# Nanobody design against a COQ10 START domain protein

The target was a coenzyme Q-binding protein containing a COQ10 START domain.

Target sequence: MRHMVLHALADGLAPADVYARISDFRRYPEYSDTFREVRVEPPLPDGTTVSDWTVEFRGGLMRWRERDTYSPETYSIAFEQVSGDFQTFEGSWRCEARDGGTLVVYTAAFDLGIPSMAEILDPVAESTVRTNIARVLRGLAGAEVIDERAAAAGG

Starting nanobody: QVQLVQSGGGLVQAGGSLRLSCAASVRLDDFLSMGWYRQAPGKQRELVADIASGGSINYADSGKGRFTISRDNAKNTVYLQMNRLKPEDTAVYYCHAFDLELLFHIAWGQGTQVTVSS

A model of the two together, with the target as the first chain:
């Protein structure tokens, strides 16, 4: 299981605004070519939704279907793969107020399910997820990635 | 586009053996790794065994000592030999392969049912 955390700062935008932008998954392909296709189904009765993702990873495509749980009262989204090319893929988005702007915290945990290649592929997959998330956050909210030390200092 | 065609499943009594086959449409040397997963009803898909291009092999604990993965480069085929089968081995078995040239280019076989009767 590989774990990662990414922090980004969206200056001058309120958490509700940033949350609304991040929640619109269908717009992600507008901001990064690596999001080849994103489809979002209508919400289920329990308030969760299912989305389908086709995302470029280093020349290949990773495809998965995930369940998304929206918590607008805390400006957060939890996601988990329900089927797809990963063995596991889950995580969260969270938006917090920060000095006139918004801190975005993205967490992910994943397992490719290929133990013989994990030492080679897991760092590449993590780097790819970081790059894809950073690009989409810049496009959606003008957010710039900051290091963990800077995120803690603002808090 | 890589195709993986599976064969060799079926119904067997506990204690029996089966050999699953996975024939690839390209040379096996074109893959970084190949392997087998299984999924029982109501459970998540789990690794059974995988073999890397460098020859490194991994077995899941559930089949370790009973299952053997192998490949035949002349036939472009990967095998899973399953011995001393138990009812808990009942599942759909999937072959998978990971492309050498295009990282994260994953191919899956169509699945084959293995049913082990008590």
């Amino acid at each position: 299981m590989r774990h990662m955390v990414l922090h980004a700062l969206a200056d001058g935008l309120a958490p509700a605004d940033v949350y609304a932008r991040i929640s619109d998954f269908r717009r992600y392909p507008e901001y990064s070519d690596t999001f080849r296709e994103v489809r979002v189904e209508p919400p289920l009765p329990d308030g969760t939704t299912v989305s389908d993702w086709t995302v470029e990873f280093r020349g290949g495509l990773m495809r998965w279907r995930e369940r998304d749980t929206y918590s607008p009262e805390t400006y957060s989204i939890a996601f988990e793969q329900v089927s797809g090319d990963f063995q596991t893929f889950e995580g969260s988005w969270r938006c917090e107020a920060r000095d006139g702007g918004t801190l975005v915290v993205y967490t992910a945990a994943f397992d490719l399910g290929i133990p013989s290649m994990a030492e080679i592929l897991d760092p590449v997959a993590e780097s790819t997820v970081r790059t894809n998330i950073a690009r989409v956050l810049r496009g959606l909210a003008g957010a710039e990635v900051i290091d963990e030390r800077a995120a803690a200092a603002g808090g | 586009q890589v195709q993986l065609v599976q064969s060799g499943g079926g119904l067997v009594q506990a204690g029996g053996s089966l050999r699953l086959s996975c024939a690839a449409s390209v040379r096996l040397d074109d893959f970084l790794s190949m392997g087998w997963y299984r999924q029982a009803p109501g459970k998540q898909r789990e690794l059974v065994a995988d073999i890397a291009s460098g020859g490194s092999i991994n077995y899941a604990d559930s089949g370790k000592g009973r299952f053997t993965i192998s490949r035949d480069n002349a036939k472009n085929t990967v095998y899973l030999q399953m011995n001393r089968l138990k009812p808990e081995d009942t599942a759909v078995y999937y072959c998978h392969a990971f492309d050498l040239e295009l990282l994260f280019h994953i191919a899956w076989g169509q699945g084959t049912q293995v049913t082990v009767s008590s």

The site comprised two stretches of strand and loop (F57 to M62 and G84 to Q87), the loop from L112 to M117, and helix residues L121, V124 and A125. Numbering runs sequentially along each chain, with no antibody scheme applied. All structures and binding outcomes came from a computer model, and none was measured.

Trial 1. The binder's CDR2 received A52T and N58S, and predicted binding stayed about the same. Before the changes, A52 had grazed target S116 and M117, and N58 had rested against target P115. The variant could not be placed reliably, so its contacts were unknown. Neither change was kept.

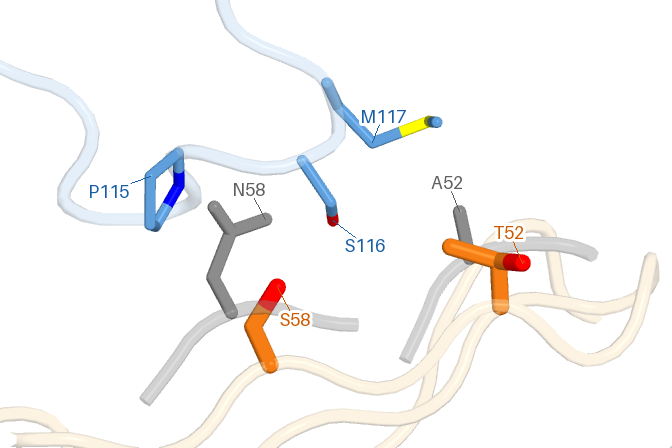
A52T and N58S near target P115, S116 and M117, with old side chains gray, new ones orange and target residues blue. Here and below, any dashes link polar atoms that lie close in one sampled model; the discussion ignores those that don't recur across predictions.

Trial 2. With L102G in CDR3, the nanobody was predicted to bind better than the starting design. The leucine had only brushed target G59, and the glycine only brushed target R58, so contacts did not explain the gain. Glycine may have let the loop bend more comfortably. The change was carried forward.

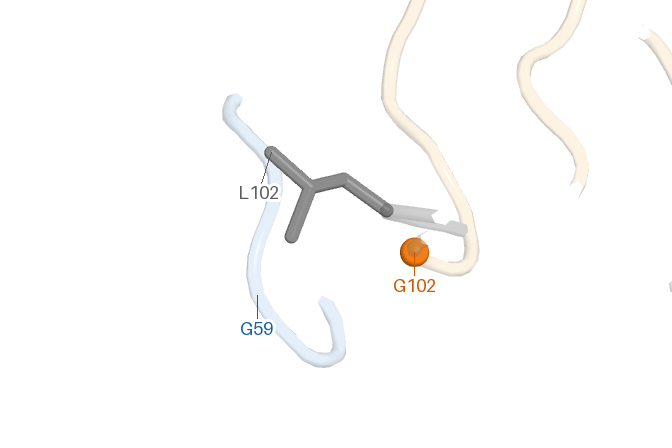
L102G beside target G59.

Trial 3. S33V in CDR1 and A52L in CDR2 together were predicted to bind better than the best design so far. Both small residues had made only glancing contact with the target loop around S116. V33 now sat against target I114, and L52 reached target S116 and M117. Larger nonpolar side chains plausibly covered this partly hydrophobic loop more fully, although neither could be credited alone. Both were kept.

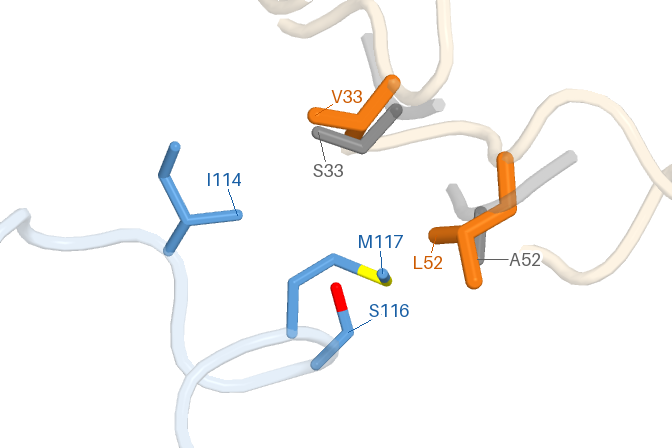
S33V and A52L with target I114, S116 and M117.

Trial 4. F104D, in CDR3, was predicted to bind worse. The phenylalanine had lain among target F57, R58, M62, L112, V124 and A125, a largely hydrophobic group. Aspartate instead formed a salt bridge with target R63, while binder L103 and H105 found new hydrogen bonds to the target backbone. These polar contacts apparently could not make up for the buried ring, and F104 stayed.

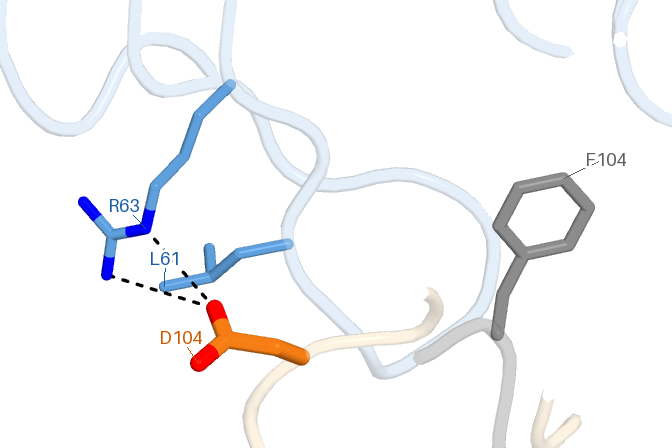
F104D with target L61 and R63, the old binder overlaid on the new pose.

Trial 5. Changing CDR3 with I106K gave a design predicted to bind far worse, and it was dropped. Isoleucine had leaned against target M62 and D85. Lysine retained both contacts, adding a salt bridge to D85 and a hydrogen bond to the backbone of target L61. The contacts alone did not explain the loss; stripping water from a charged group beside M62 may have cost more than the new bonds returned.

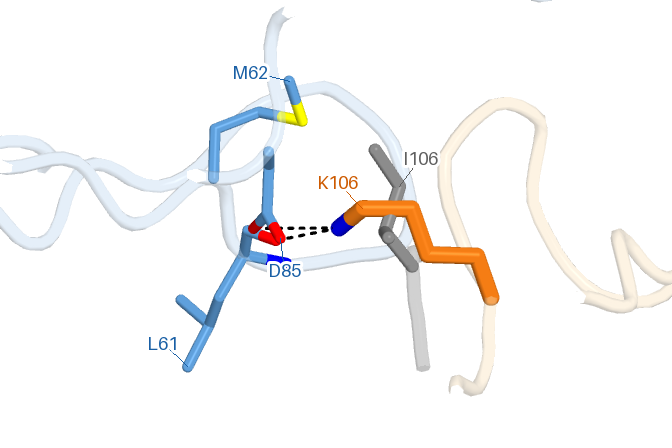
I106K with target L61, M62 and D85.

Trial 6. The CDR3 pair H96V and F104H was predicted to bind far worse. H96 had touched target I114, and F104 had filled the hydrophobic patch between target F57 and the helix. No dependable pose emerged for the variant. Histidine's smaller, more polar ring might have suited that patch poorly, but the two effects could not be separated. Both changes were discarded.

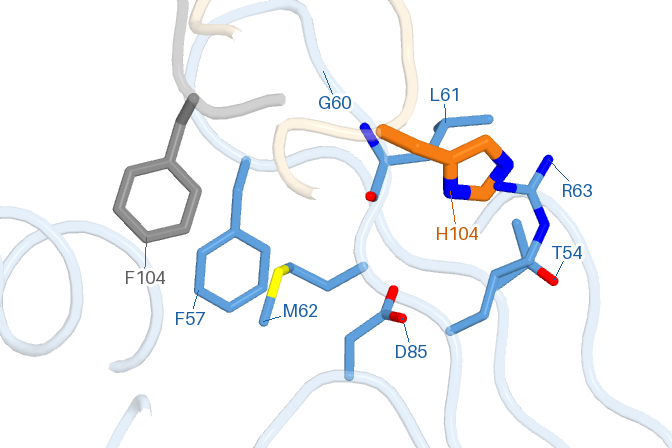
F104H overlaid on the earlier design's pose, near target F57, L61, M62 and D85.

Trial 7. A nanobody carrying F98I in CDR3 was predicted to bind worse. Phenylalanine had spanned target I114 and L121, whereas isoleucine reached only I114. Binder L103 and F104 picked up contact with L121, but the shorter side chain seemed a poorer fit between the target's loop and helix. F98 was retained.

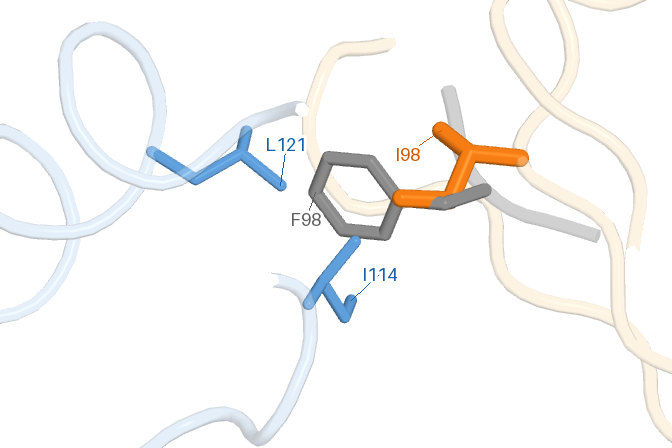
F98I with target I114 and L121.

Trial 8. H105F, also in CDR3, was predicted to bind far worse than the best design so far. Histidine had rested against target G60, but phenylalanine found no lasting contact, and neighboring binder F104 lost touch with target A125. The bulkier, nonpolar ring may have disturbed how the loop was seated. The change was rejected.

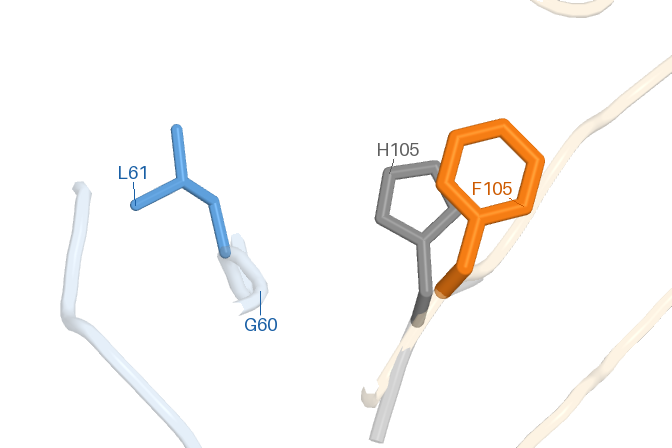
H105F near target G60 and L61.

Trial 9. With F104L, the design was predicted to bind worse. Leucine held on to target F57 but lost the phenylalanine's other contacts, including target M62, L112, V124 and A125. Hydrophobicity alone was apparently insufficient without the ring's size and shape, and the change was not adopted.

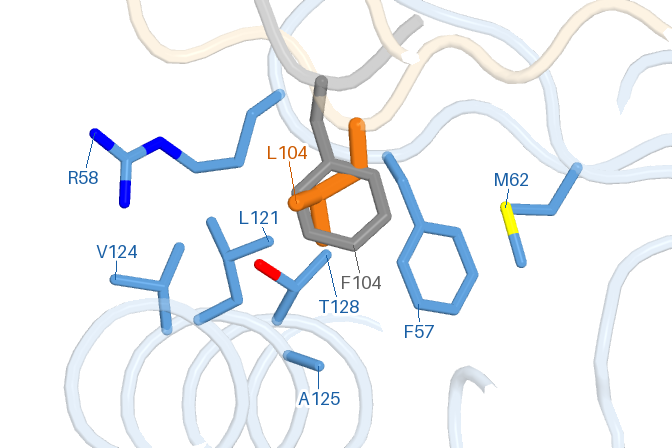
F104L among target F57, M62, V124 and A125.

Trial 10. The change F104S left the nanobody predicted to bind far worse. Where the ring had reached from the target's strands to its helix, serine merely skimmed target G59, G60 and L61. A small polar side chain probably left the hydrophobic patch unfilled, so phenylalanine remained.

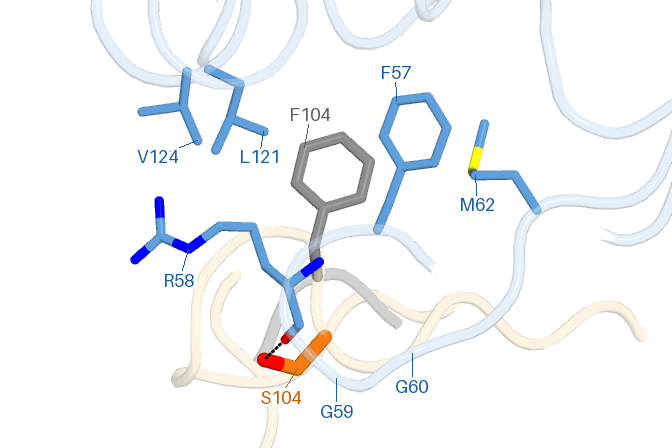
F104S with target F57, G59, G60, M62 and V124.

Trial 11. L103G in CDR3 was predicted to bind better. Leucine had made only slight contact with target R58, whereas glycine formed a backbone-to-backbone hydrogen bond with it. Binder F104, previously bonded to R58, now paired with the backbones of target F57 and L61. Glycine's freedom of rotation probably helped CDR3 align with this stretch of main chain. This became the best design so far.

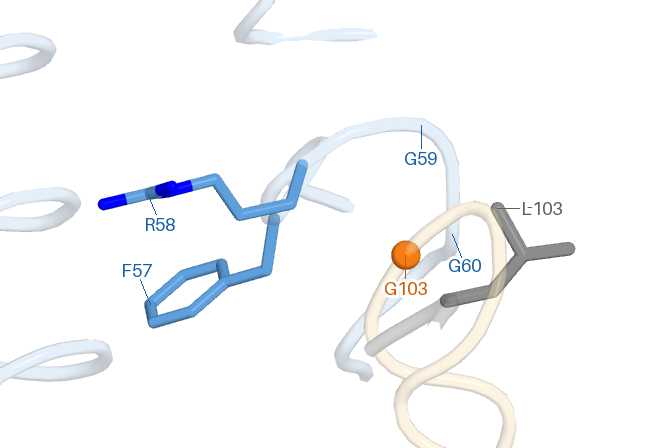
L103G alongside target F57, R58, G59 and G60.

Trial 12. Combining F98Y and D99T in CDR3 produced a variant predicted to bind far worse. Tyrosine preserved the contacts with target I114 and L121, and neither residue at binder position 99 engaged the target consistently. The backbone bond to target R58 shifted from binder G103 to F104, hinting at a rearranged loop, but this hardly explained so large a loss. Neither change was kept.

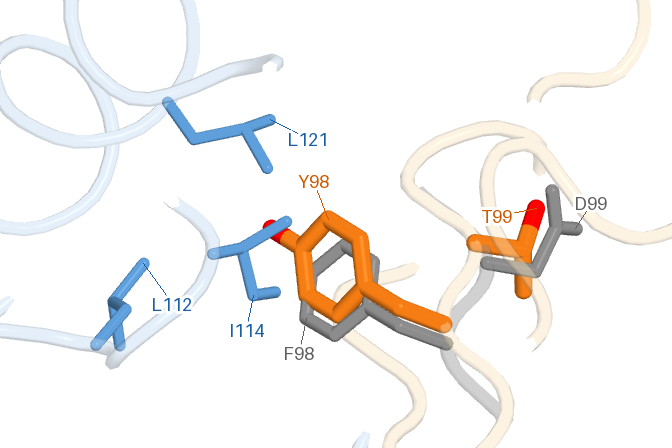
F98Y and D99T with target L112, I114 and L121.

Trial 13. On its own, F98Y was predicted to bind worse and was set aside. The ring still met target I114 and L121, but binder L100 lost L121 and binder L52 lost target M117, although V33 gained it. The added hydroxyl may have fitted badly in these nonpolar surroundings. The milder loss suggested that D99T had added to the previous trial's decline, perhaps through loop shape.

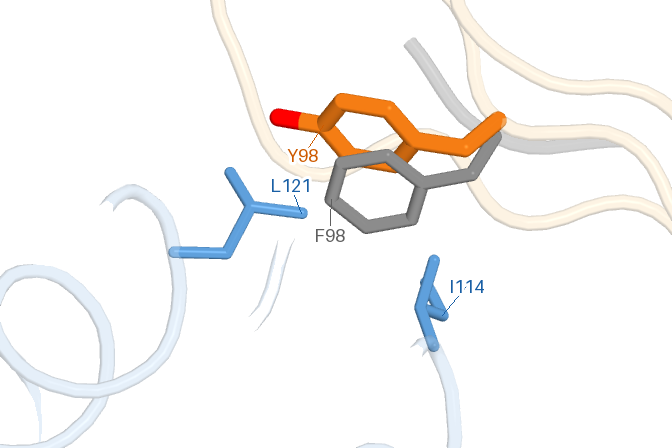
F98Y with target I114 and L121.

Trial 14. F104V was predicted to bind worse than the best design so far. Valine kept both backbone bonds, to target F57 and L61, and still touched F57, but fell short of target M62, L112, V124 and A125. Main-chain pairing thus seemed unable to stand in for the ring's reach. The change was dropped.

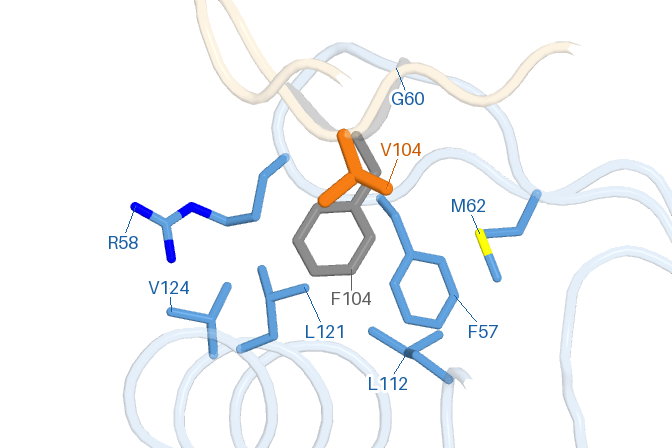
F104V with target F57, M62, L112 and V124.

Trial 15. Repeated on the design containing G103, F104L was again predicted to bind worse. Leucine touched target F57 and M62 but missed L112 and the helix. Its backbone bonded to target R58 in place of F57 and L61, and binder G103 lost its own bond. The more flexible loop apparently did not compensate for the smaller side chain, and F104 stayed.

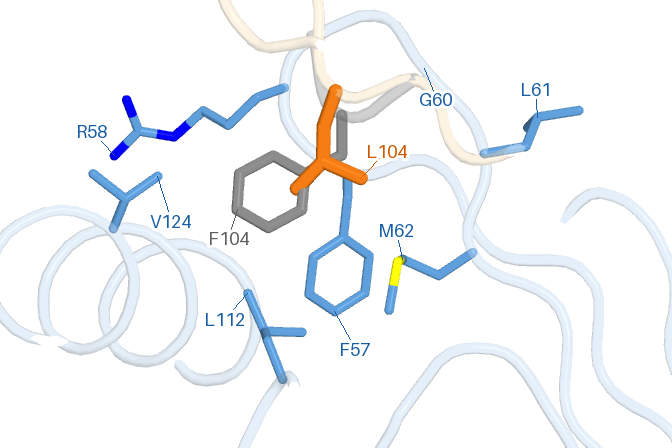
F104L with target F57, R58, L61, M62 and L112.

Trial 16. S56K in CDR2 made no clear difference to predicted binding. Neither serine nor lysine maintained contact with the target, so the added charge probably had nothing to act on. The best design so far was unchanged.

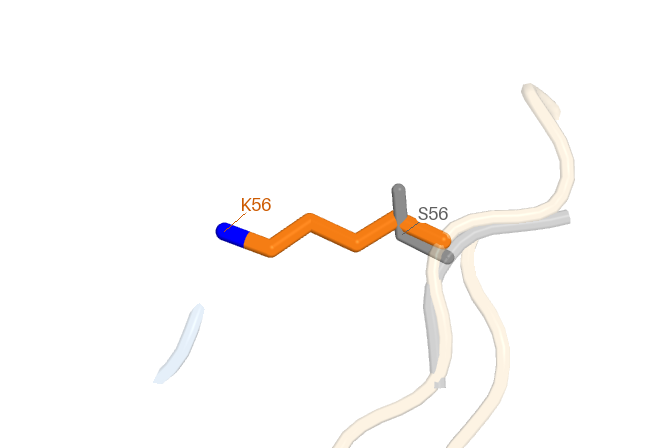
S56K, with no target residue close enough to be drawn.

Trial 17. The variant with F98T was predicted to bind far worse and was discarded. Threonine touched target I114 but, unlike phenylalanine, missed L121. The backbone bonds from binder G103 to target R58 and from binder F104 to target F57 also disappeared, with F104 bonding to R58 instead. The ring at 98 may have both covered hydrophobic surface and supported the rest of CDR3.

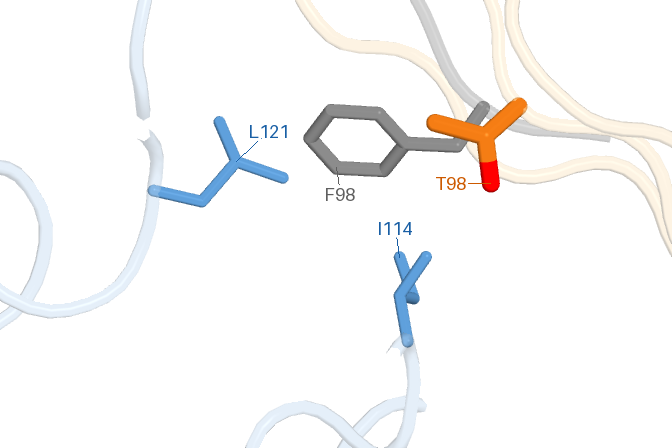
F98T with target I114 and L121.

Trial 18. With I106N, the nanobody was predicted to bind worse. Asparagine gave up isoleucine's close contact with target M62 and D85, only grazing D85 and I114. The framework also loosened: binder R45 lost its hydrogen bonds to the backbones of target G84 and F86, and binder Y37 no longer pressed against target G113. As with lysine, a polar end seemed ill suited here, and I106 was retained.

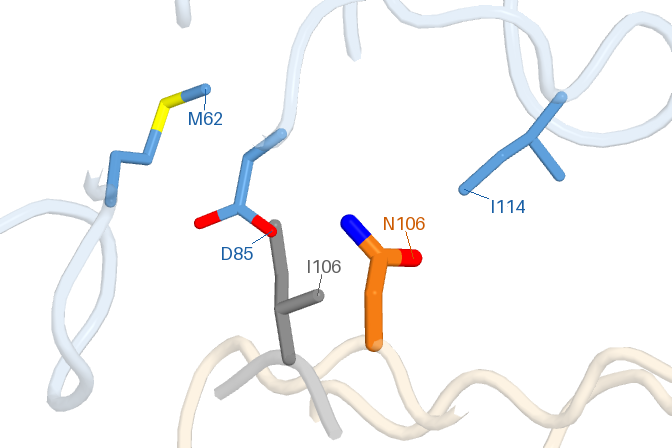
I106N with target M62, D85 and I114.

The best design overall came from trial 11 and carried S33V, A52L, L102G and L103G. It was predicted to bind far better than the starting nanobody, with moderate confidence in the modelled interface.

Final nanobody: QVQLVQSGGGLVQAGGSLRLSCAASVRLDDFLVMGWYRQAPGKQRELVADILSGGSINYADSGKGRFTISRDNAKNTVYLQMNRLKPEDTAVYYCHAFDLEGGFHIAWGQGTQVTVSS

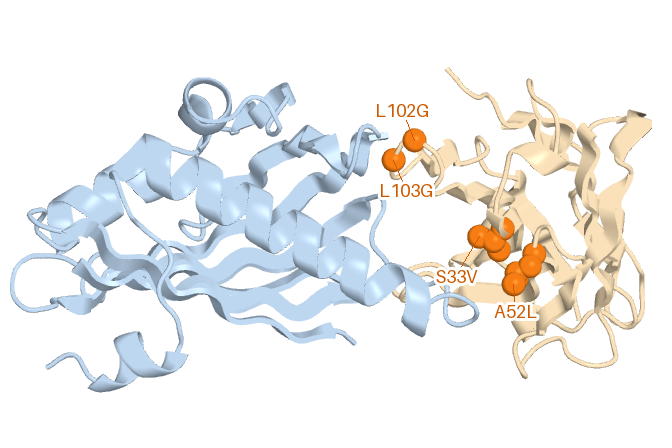
The final complex, with the target pale blue, the binder pale orange and side chains that differ from the start shown as orange spheres.

For this target, the predictions favored two phenylalanines in the binder's CDR3. F104 occupied the patch formed by target F57, M62, L112, V124 and A125, while F98 bridged target I114 and L121. Every replacement tried at either position lowered predicted binding, including aliphatic residues at both and tyrosine at 98. Beside them, the model preferred nonpolar isoleucine at 106, against target M62 and D85, and histidine over phenylalanine at 105.

Glycines were favored at binder positions 102 and 103, the latter bringing more backbone pairing with the target between F57 and L61. Nonpolar V33 and L52, tested as a pair, suited target I114 and M117. Hydrogen bonds from binder Y37, R45, D50 and W108 completed the modelled interface, though those positions were never varied. The predictions argued against shrinking either phenylalanine or placing polar or charged side chains at 104 or 106, even when a salt bridge resulted.